# Editing a nanobody against a cold-shock protein

The target is a cold-shock protein from Alphaproteobacteria: MATGTVKWFNATKGFGFIQPDTGGKDVFVHISAVERAGLSTLNEGAKVSYEEQENRGKTSAENLRVG

The starting binder is a nanobody: QVQLVESGGGLVQPGGSLRLSCVASGFTSEDTWYIAYGWFRQAPGKEREGLSRIFVDLGGYTSYSDSVKGRFTISRDNAKNTVYLQMNSLKPEDTAVYYCARIDILESDSSYYEYWGQGTQVTVSS

The two are predicted to dock like this:
Amino acid sequence: MATGTVKWFNATKGFGFIQPDTGGKDVFVHISAVERAGLSTLNEGAKVSYEEQENRGKTSAENLRVG
Amino acid sequence: QVQLVESGGGLVQPGGSLRLSCVASGFTSEDTWYIAYGWFRQAPGKEREGLSRIFVDLGGYTSYSDSVKGRFTISRDNAKNTVYLQMNSLKPEDTAVYYCARIDILESDSSYYEYWGQGTQVTVSS
Repeated sequence: MATGTVKWFNATKGFGFIQPDTGGKDVFVHISAVERAGLSTLNEGAKVSYEEQENRGKTSAENLRVG
Repeated sequence: QVQLVESGGGLVQPGGSLRLSCVASGFTSEDTWYIAYGWFRQAPGKEREGLSRIFVDLGGYTSYSDSVKGRFTISRDNAKNTVYLQMNSLKPEDTAVYYCARIDILESDSSYYEYWGQGTQVTVSS
């Protein structure tokens, strides 16, 4: 379980990025993960918790929770 | 060097069907985290409208605008680097230039690049 801050999210393009609290590379978040959390979008600056999924060295956010 | 080429447009009667194709060439996946394709359209005097999007990764997630949901289907053939838009139950208001777009989502600085095809005309008229 990781925590971070939404850097930006574009619901029309269907993705955005979270900046981890621990620093390092931003984490990709797809709109499907946002929808599964019961949300329509993510607001810039929102605090989130999430699980990191790694695929080919690329990290994406899943099991999002705002707050 | 990178290129998206749309085809399959033309003149069709109301209620008819067309299948658009978008062939991607010259792209590599080595520097790209995620790839998404989309179909857009623009009628004269109107703003460009997003219709559908498919992600290459993420289990092939698809989405549709309310204006085409249930009538249009996006799909992809990985082996041919080709994205399709199956358009059914076409209406005169579907008349537009249809564009294929690709977004390459990069790891560094949370950036992305957008690439666009030249467009293909679809005309729905009796």

Every structure and outcome here is computed; nothing has been measured. Numbering runs sequentially along each chain and follows no antibody scheme.

The site centres on the target's strands, which display W8, F15, F17, F28 and H30, bordered by charged residues such as K13, K25, D26 and K58. The binder's third loop, CDR3, covers much of this aromatic patch. CDR2 lies near target H30 and the adjoining helix, and CDR1 near target K58 and T59. Each trial edits the best design so far, called the template, and is compared with it.

## Trial 1: F55N/Y61H/Y112I

F55N/Y61H/Y112I ranks worse and is dropped. In the template, binder F55 and Y61 rest against target H30, with Y61 also hydrogen-bonding to target E35, while binder Y112 covers target W8, K13 and F15. The variant cannot be placed reliably. Lost aromatic surface is a plausible cause, but no single edit can be blamed.

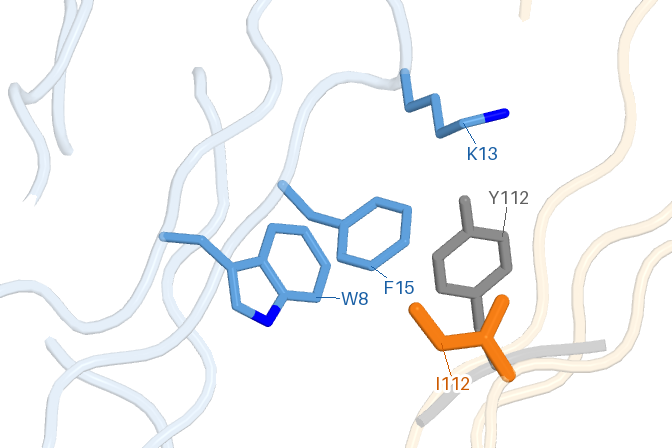
Y112I laid onto the earlier pose, with the old side chain gray, the new one orange, and target W8, K13 and F15 blue. These views use one predicted model apiece and draw its polar contacts as dashes; only those that persist from model to model count as bonds in the text.

## Trial 2: L58F

L58F ranks far better and becomes the template. Like leucine, phenylalanine at this CDR2 position lies against target F28 and H30, but its broad ring probably fits them more fully. Elsewhere, binder Y34 gains a hydrogen bond to the backbone of target T59, binder F55 reaches target G14, and binder Y61 settles against target E35.

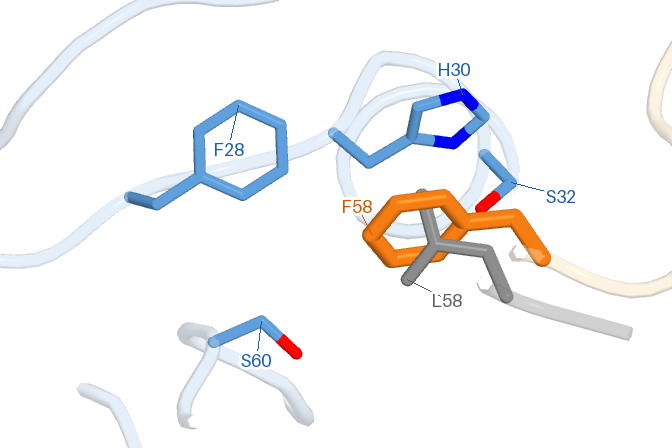
L58F with target F28, H30, S32 and S60.

## Trial 3: Y112E

With Y112E the modelled interaction gets far weaker, so tyrosine stays. Its ring in CDR3 lies against target W8, K13 and F15, whereas the variant has no dependable placement. Glutamate could in principle pair with the lysine, but it is probably a poor partner for the aromatic rings.

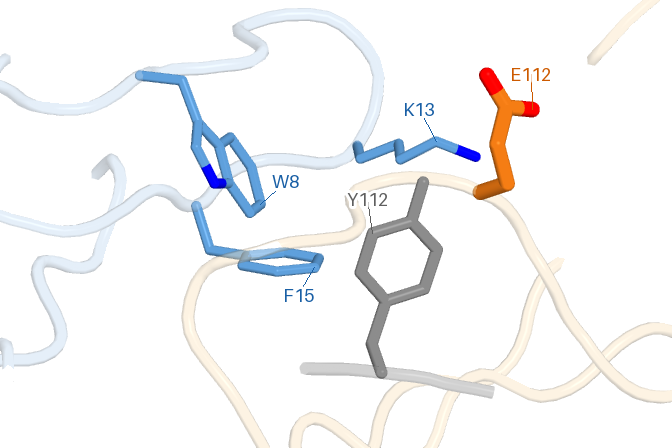
Y112E laid onto the earlier pose, beside target W8, K13 and F15.

## Trial 4: S110L

S110L ranks far worse and is discarded. This CDR3 serine touches target K7 and F17 and hydrogen-bonds to target D26. Leucine meets target F17, K25 and D26 but has no hydroxyl, and the bond from binder Y34 to target T59 also disappears. Covering a carboxylate while removing its polar partner is likely costly.

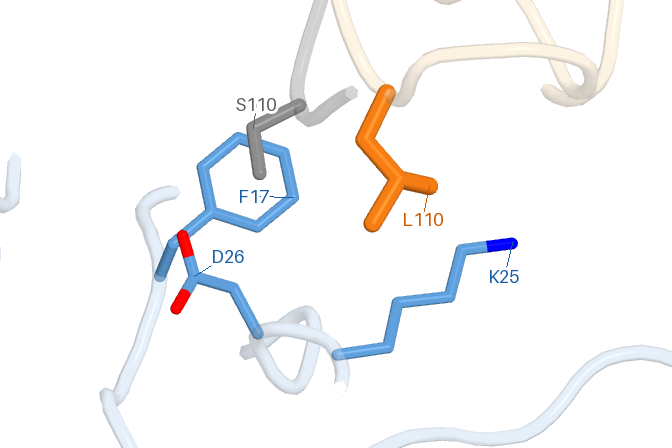
S110L with target F17, K25 and D26, the old binder laid onto the new pose.

## Trial 5: E107R

E107R makes the modelled interaction far weaker, and the template stands. The CDR3 glutamate only grazes target D26, and the variant's position is uncertain, so contacts explain little. A long, positive side chain may be unwelcome near the target's lysines.

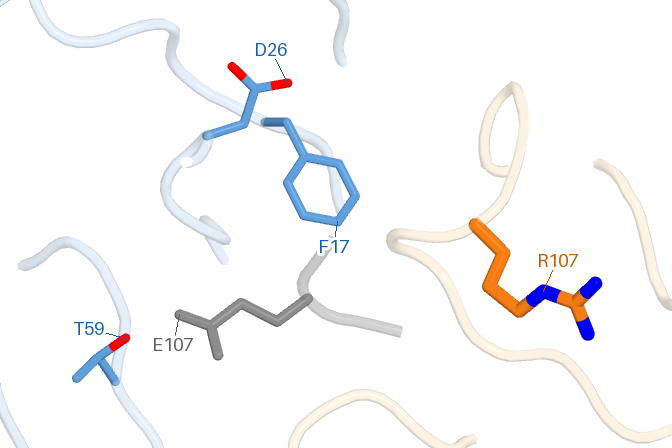
E107R laid onto the earlier pose, near target F17, D26 and T59.

## Trial 6: L106D

L106D ranks better and is carried forward. Both side chains at this CDR3 position merely brush target F17, and binder W33 stops leaning on target K58. The contacts do not account for the gain.

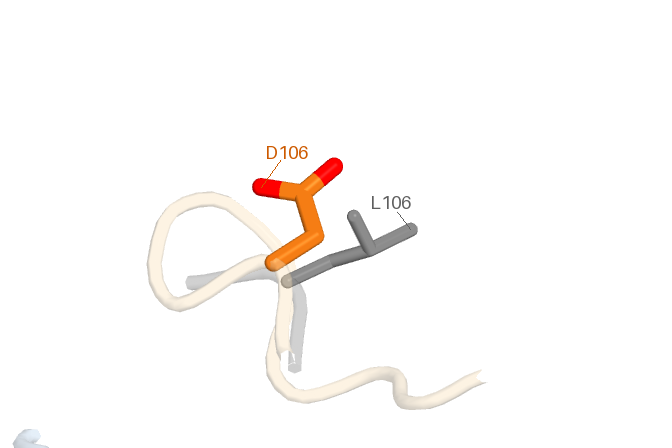
L106D, with no target residue near enough to draw.

## Trial 7: T32N/W33E/I105F

T32N/W33E/I105F ranks far worse and is set aside. In CDR1, N32 loses threonine's faint contact with the target, while E33 retains the backbone hydrogen bond to target K58. In CDR3, I105 spans target F15, F17 and F28; phenylalanine trades target F28 for W8.

The binder shifts, bringing its Y34 onto target F17 and its F55 onto target F15 and F28. Binder Y34 loses its bond to target T59, and binder F58 leaves target H30. The larger ring may force this movement, though its effect is not isolated.

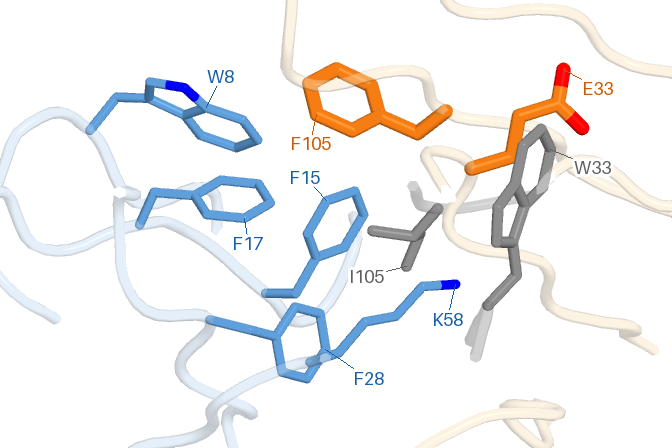
I105F and W33E with target W8, F15, F17, F28 and K58.

## Trial 8: D31Q

D31Q leaves the ranking about the same and is not kept. Either residue only skims target R56 and K58, suggesting that charge at this CDR1 position matters little.

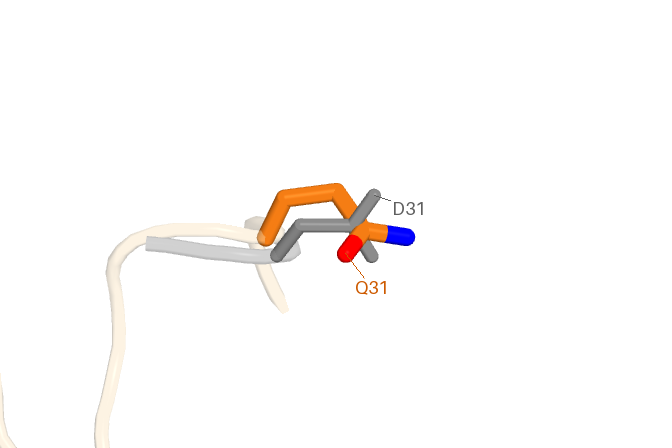
D31Q, with no target residue close enough to show.

## Trial 9: F55W

The modelled interaction gets stronger with F55W, which joins the template. In CDR2, phenylalanine touches target G14 and H30. Tryptophan keeps these, extends to target F15 and F28, and hydrogen-bonds to target H30. Its larger ring system and NH donor apparently outweigh the lost contact between binder F58 and target S60.

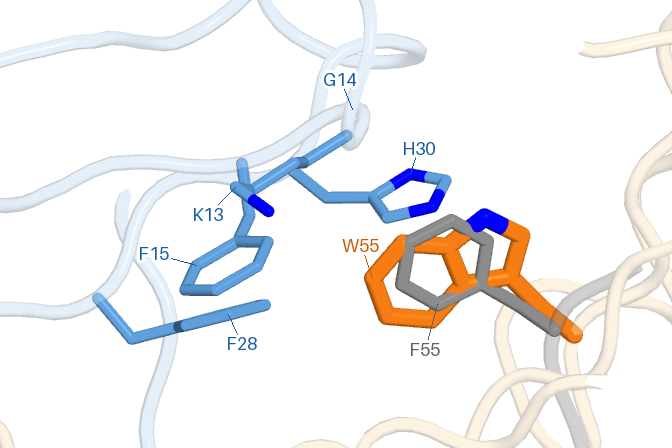
F55W with target K13, G14, F15, F28 and H30.

## Trial 10: W55P/D57R/I103V

W55P/D57R/I103V ranks far worse and is rejected. No trustworthy complex emerges, but the old contacts suggest causes. Proline removes the broad ring of binder W55, arginine puts a positive charge where binder D57 forms salt bridges with target R56 and K58, and valine shortens a side chain resting on target K13 and F15. Their effects cannot be separated.

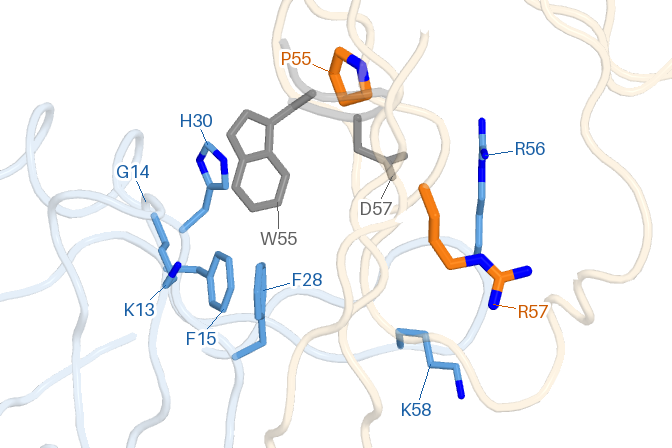
W55P and D57R with target residues including F15, F28, H30, R56 and K58.

## Trial 11: D31P

D31P ranks about level with the template, which is retained. Proline, like aspartate, makes only glancing contact with target R56 and K58. CDR1 seems to tolerate a constrained backbone here.

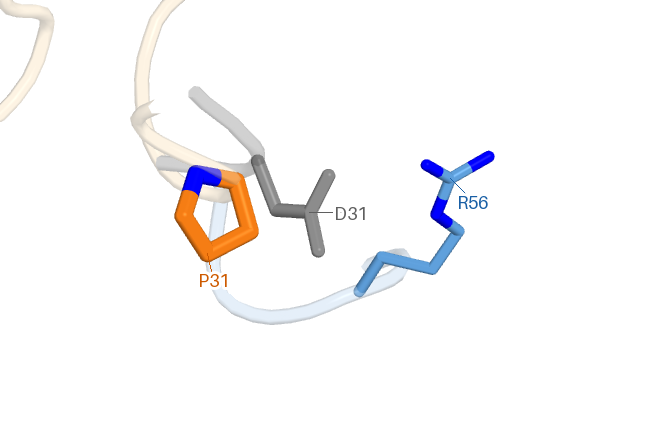
D31P beside target R56.

## Trial 12: Y34R

Y34R ranks worse, so tyrosine remains in CDR1. Both residues lie along target F28 and K58 and hydrogen-bond to the backbone of target T59. However, salt bridges from binder D57 to target K58 and from binder E107 to target K25 disappear, as E107 comes against target F17. The added positive charge may disturb these pairings.

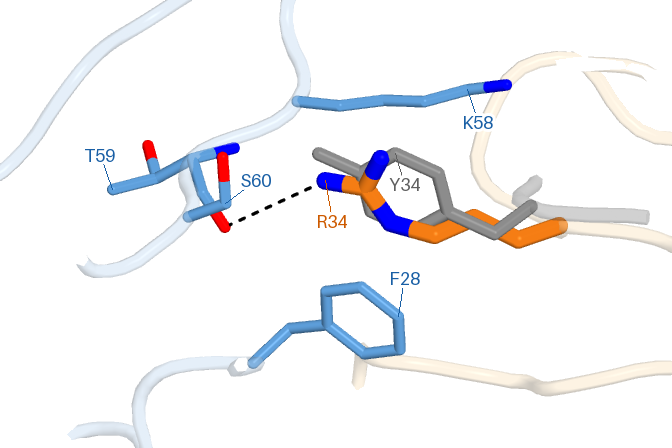
Y34R with target F28, K58, T59 and S60.

## Trial 13: W33Y

W33Y hardly alters the ranking and is not adopted. This CDR1 position loses its backbone hydrogen bond to target K58, and binder D57 loses its salt bridge to that lysine. In exchange, binder E30 and D31 engage target R56, and binder Y34 leans on target T59. The changes appear to cancel.

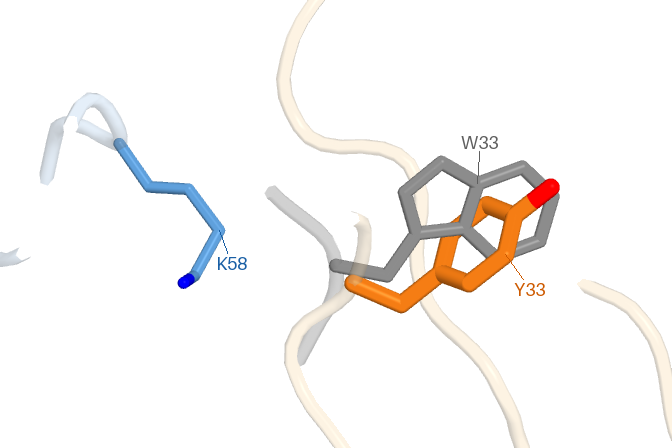
W33Y beside target K58.

## Trial 14: E30N

With E30N the modelled interaction is essentially unchanged, and the template stays. Neither residue at this CDR1 position touches the target consistently, which fits the neutral result.

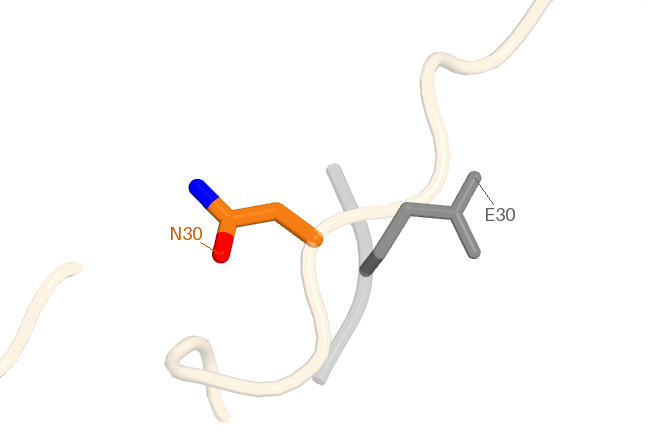
E30N, with no target residue within drawing range.

## Trial 15: I105Q

I105Q ranks far worse and is dropped. Glutamine still reaches target F15 and F28, but elsewhere in CDR3, I103 loses target F15 and Y112 loses target W8. A flexible amide probably suits this nonpolar surface poorly and supports its neighbours less well than isoleucine.

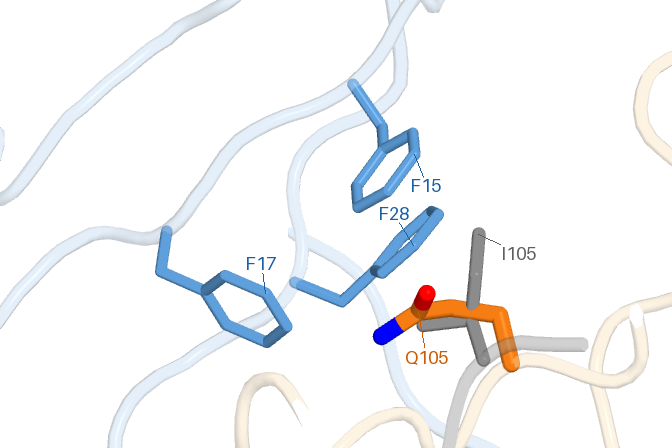
I105Q with target F15, F17 and F28.

## Trial 16: D31P/V56D/E107I

D31P/V56D/E107I ranks better and becomes the template. Binder position 31 remains peripheral, and position 56 has no lasting target contact before or after. Binder position 107 exchanges a salt bridge with target K25 for nonpolar contact with target F28 and K58. Binder Y34 and F58 settle against target T59 and S60 respectively, while binder D57 releases target R56.

The contacts make E107I the likeliest contributor, and D31P alone is neutral in trial 11. Still, neither E107I nor V56D is tested separately, so the gain belongs to the combination.

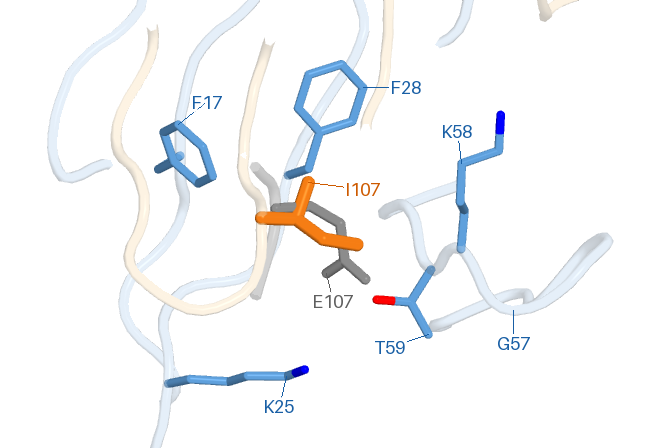
E107I with target residues including F17, K25, F28 and K58.

## Trial 17: R53Q

R53Q ranks much the same, and arginine is kept. In CDR2, arginine lies against target K13 and hydrogen-bonds to its backbone; glutamine bonds to the backbone of target T12 instead. Binder F40 also reaches target T12 and binder D57 regains target R56, while binder Y34 eases off target T59. The arrangements seem comparable.

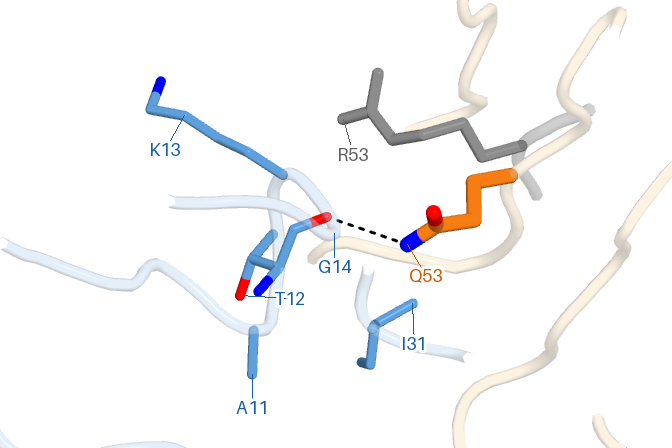
R53Q with target A11, T12, K13, G14 and I31.

## Trial 18: I107F

I107F weakens the modelled interaction and is discarded. The ring keeps isoleucine's contacts with target F28 and K58 and adds target T59. Yet binder Y34, F58 and I105 lose their close fit to target T59, S60 and F17 respectively, suggesting that the extra bulk crowds the interface.

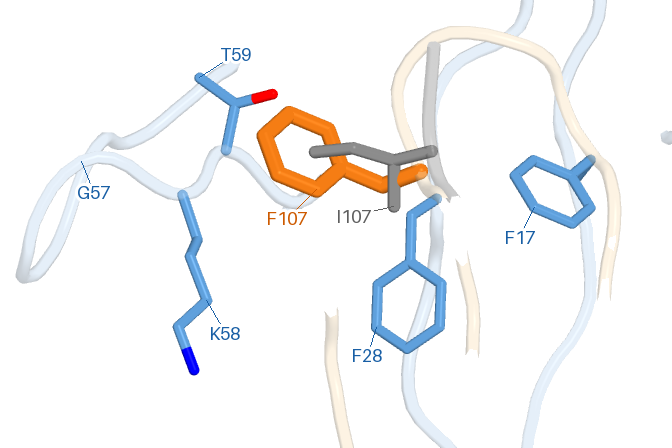
I107F with target F17, F28, G57, K58 and T59.

## Trial 19: Y34R

On the current template, Y34R again ranks worse and is not kept. Arginine hydrogen-bonds to the target backbone at K58 as well as T59, but no longer rests against T59. Binder D57 again loses its salt bridge with target K58, and binder F58 leaves target S60. The extra bond apparently cannot offset placing a positive charge beside a lysine.

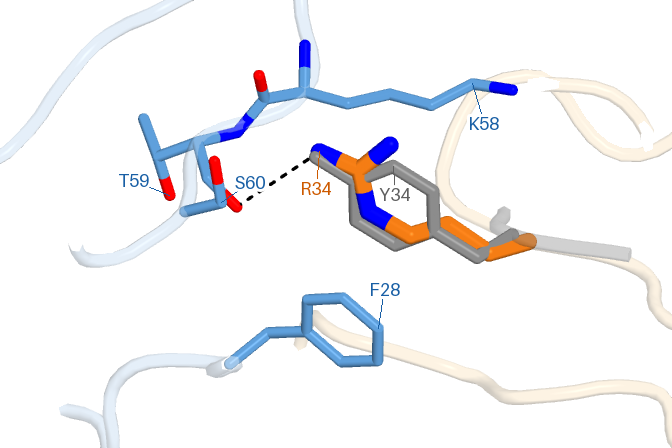
Y34R beside target F28, K58, T59 and S60.

## The final design

The best design comes from trial 16, carries D31P/F55W/V56D/L58F/L106D/E107I, and ranks far better than the start, with a confidently predicted interface.

Its sequence is: QVQLVESGGGLVQPGGSLRLSCVASGFTSEPTWYIAYGWFRQAPGKEREGLSRIWDDFGGYTSYSDSVKGRFTISRDNAKNTVYLQMNSLKPEDTAVYYCARIDIDISDSSYYEYWGQGTQVTVSS

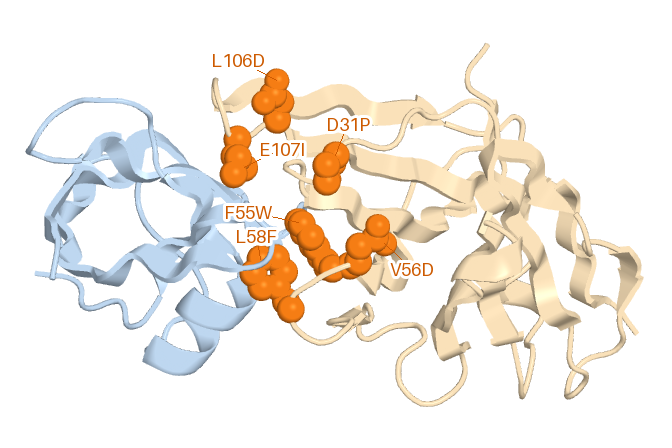
The final complex, with the target pale blue, the binder pale orange and side chains that differ from the start as orange spheres.

## What this target wants from a binder

The predictions favor covering the target's aromatic patch with side chains sized to each position. In CDR2, W55 and F58 lie over target F28 and H30, while Y61 reaches the helix. In CDR3, Y112 covers target W8 and F15, and the branched, nonpolar I103, I105 and I107 meet the target's phenylalanines. In CDR1, Y34 combines ring contact with a hydrogen bond to the target backbone.

Around the patch, the favored design supplies polar partners: binder S110 for target D26, binder D57 for target K58 and binder E114 for target K13, although only S110 is tested alone. Aspartate is preferred to leucine at binder position 106 for unclear reasons, and binder positions 30, 31, 33 and 53 tolerate the single edits tried.

The predictions disfavor glutamine at binder position 105, glutamate at 112, leucine at 110, arginine at 34 or 107, and phenylalanine at 107. Extra bulk appears useful only where it extends contact without unsettling much of the surrounding interface.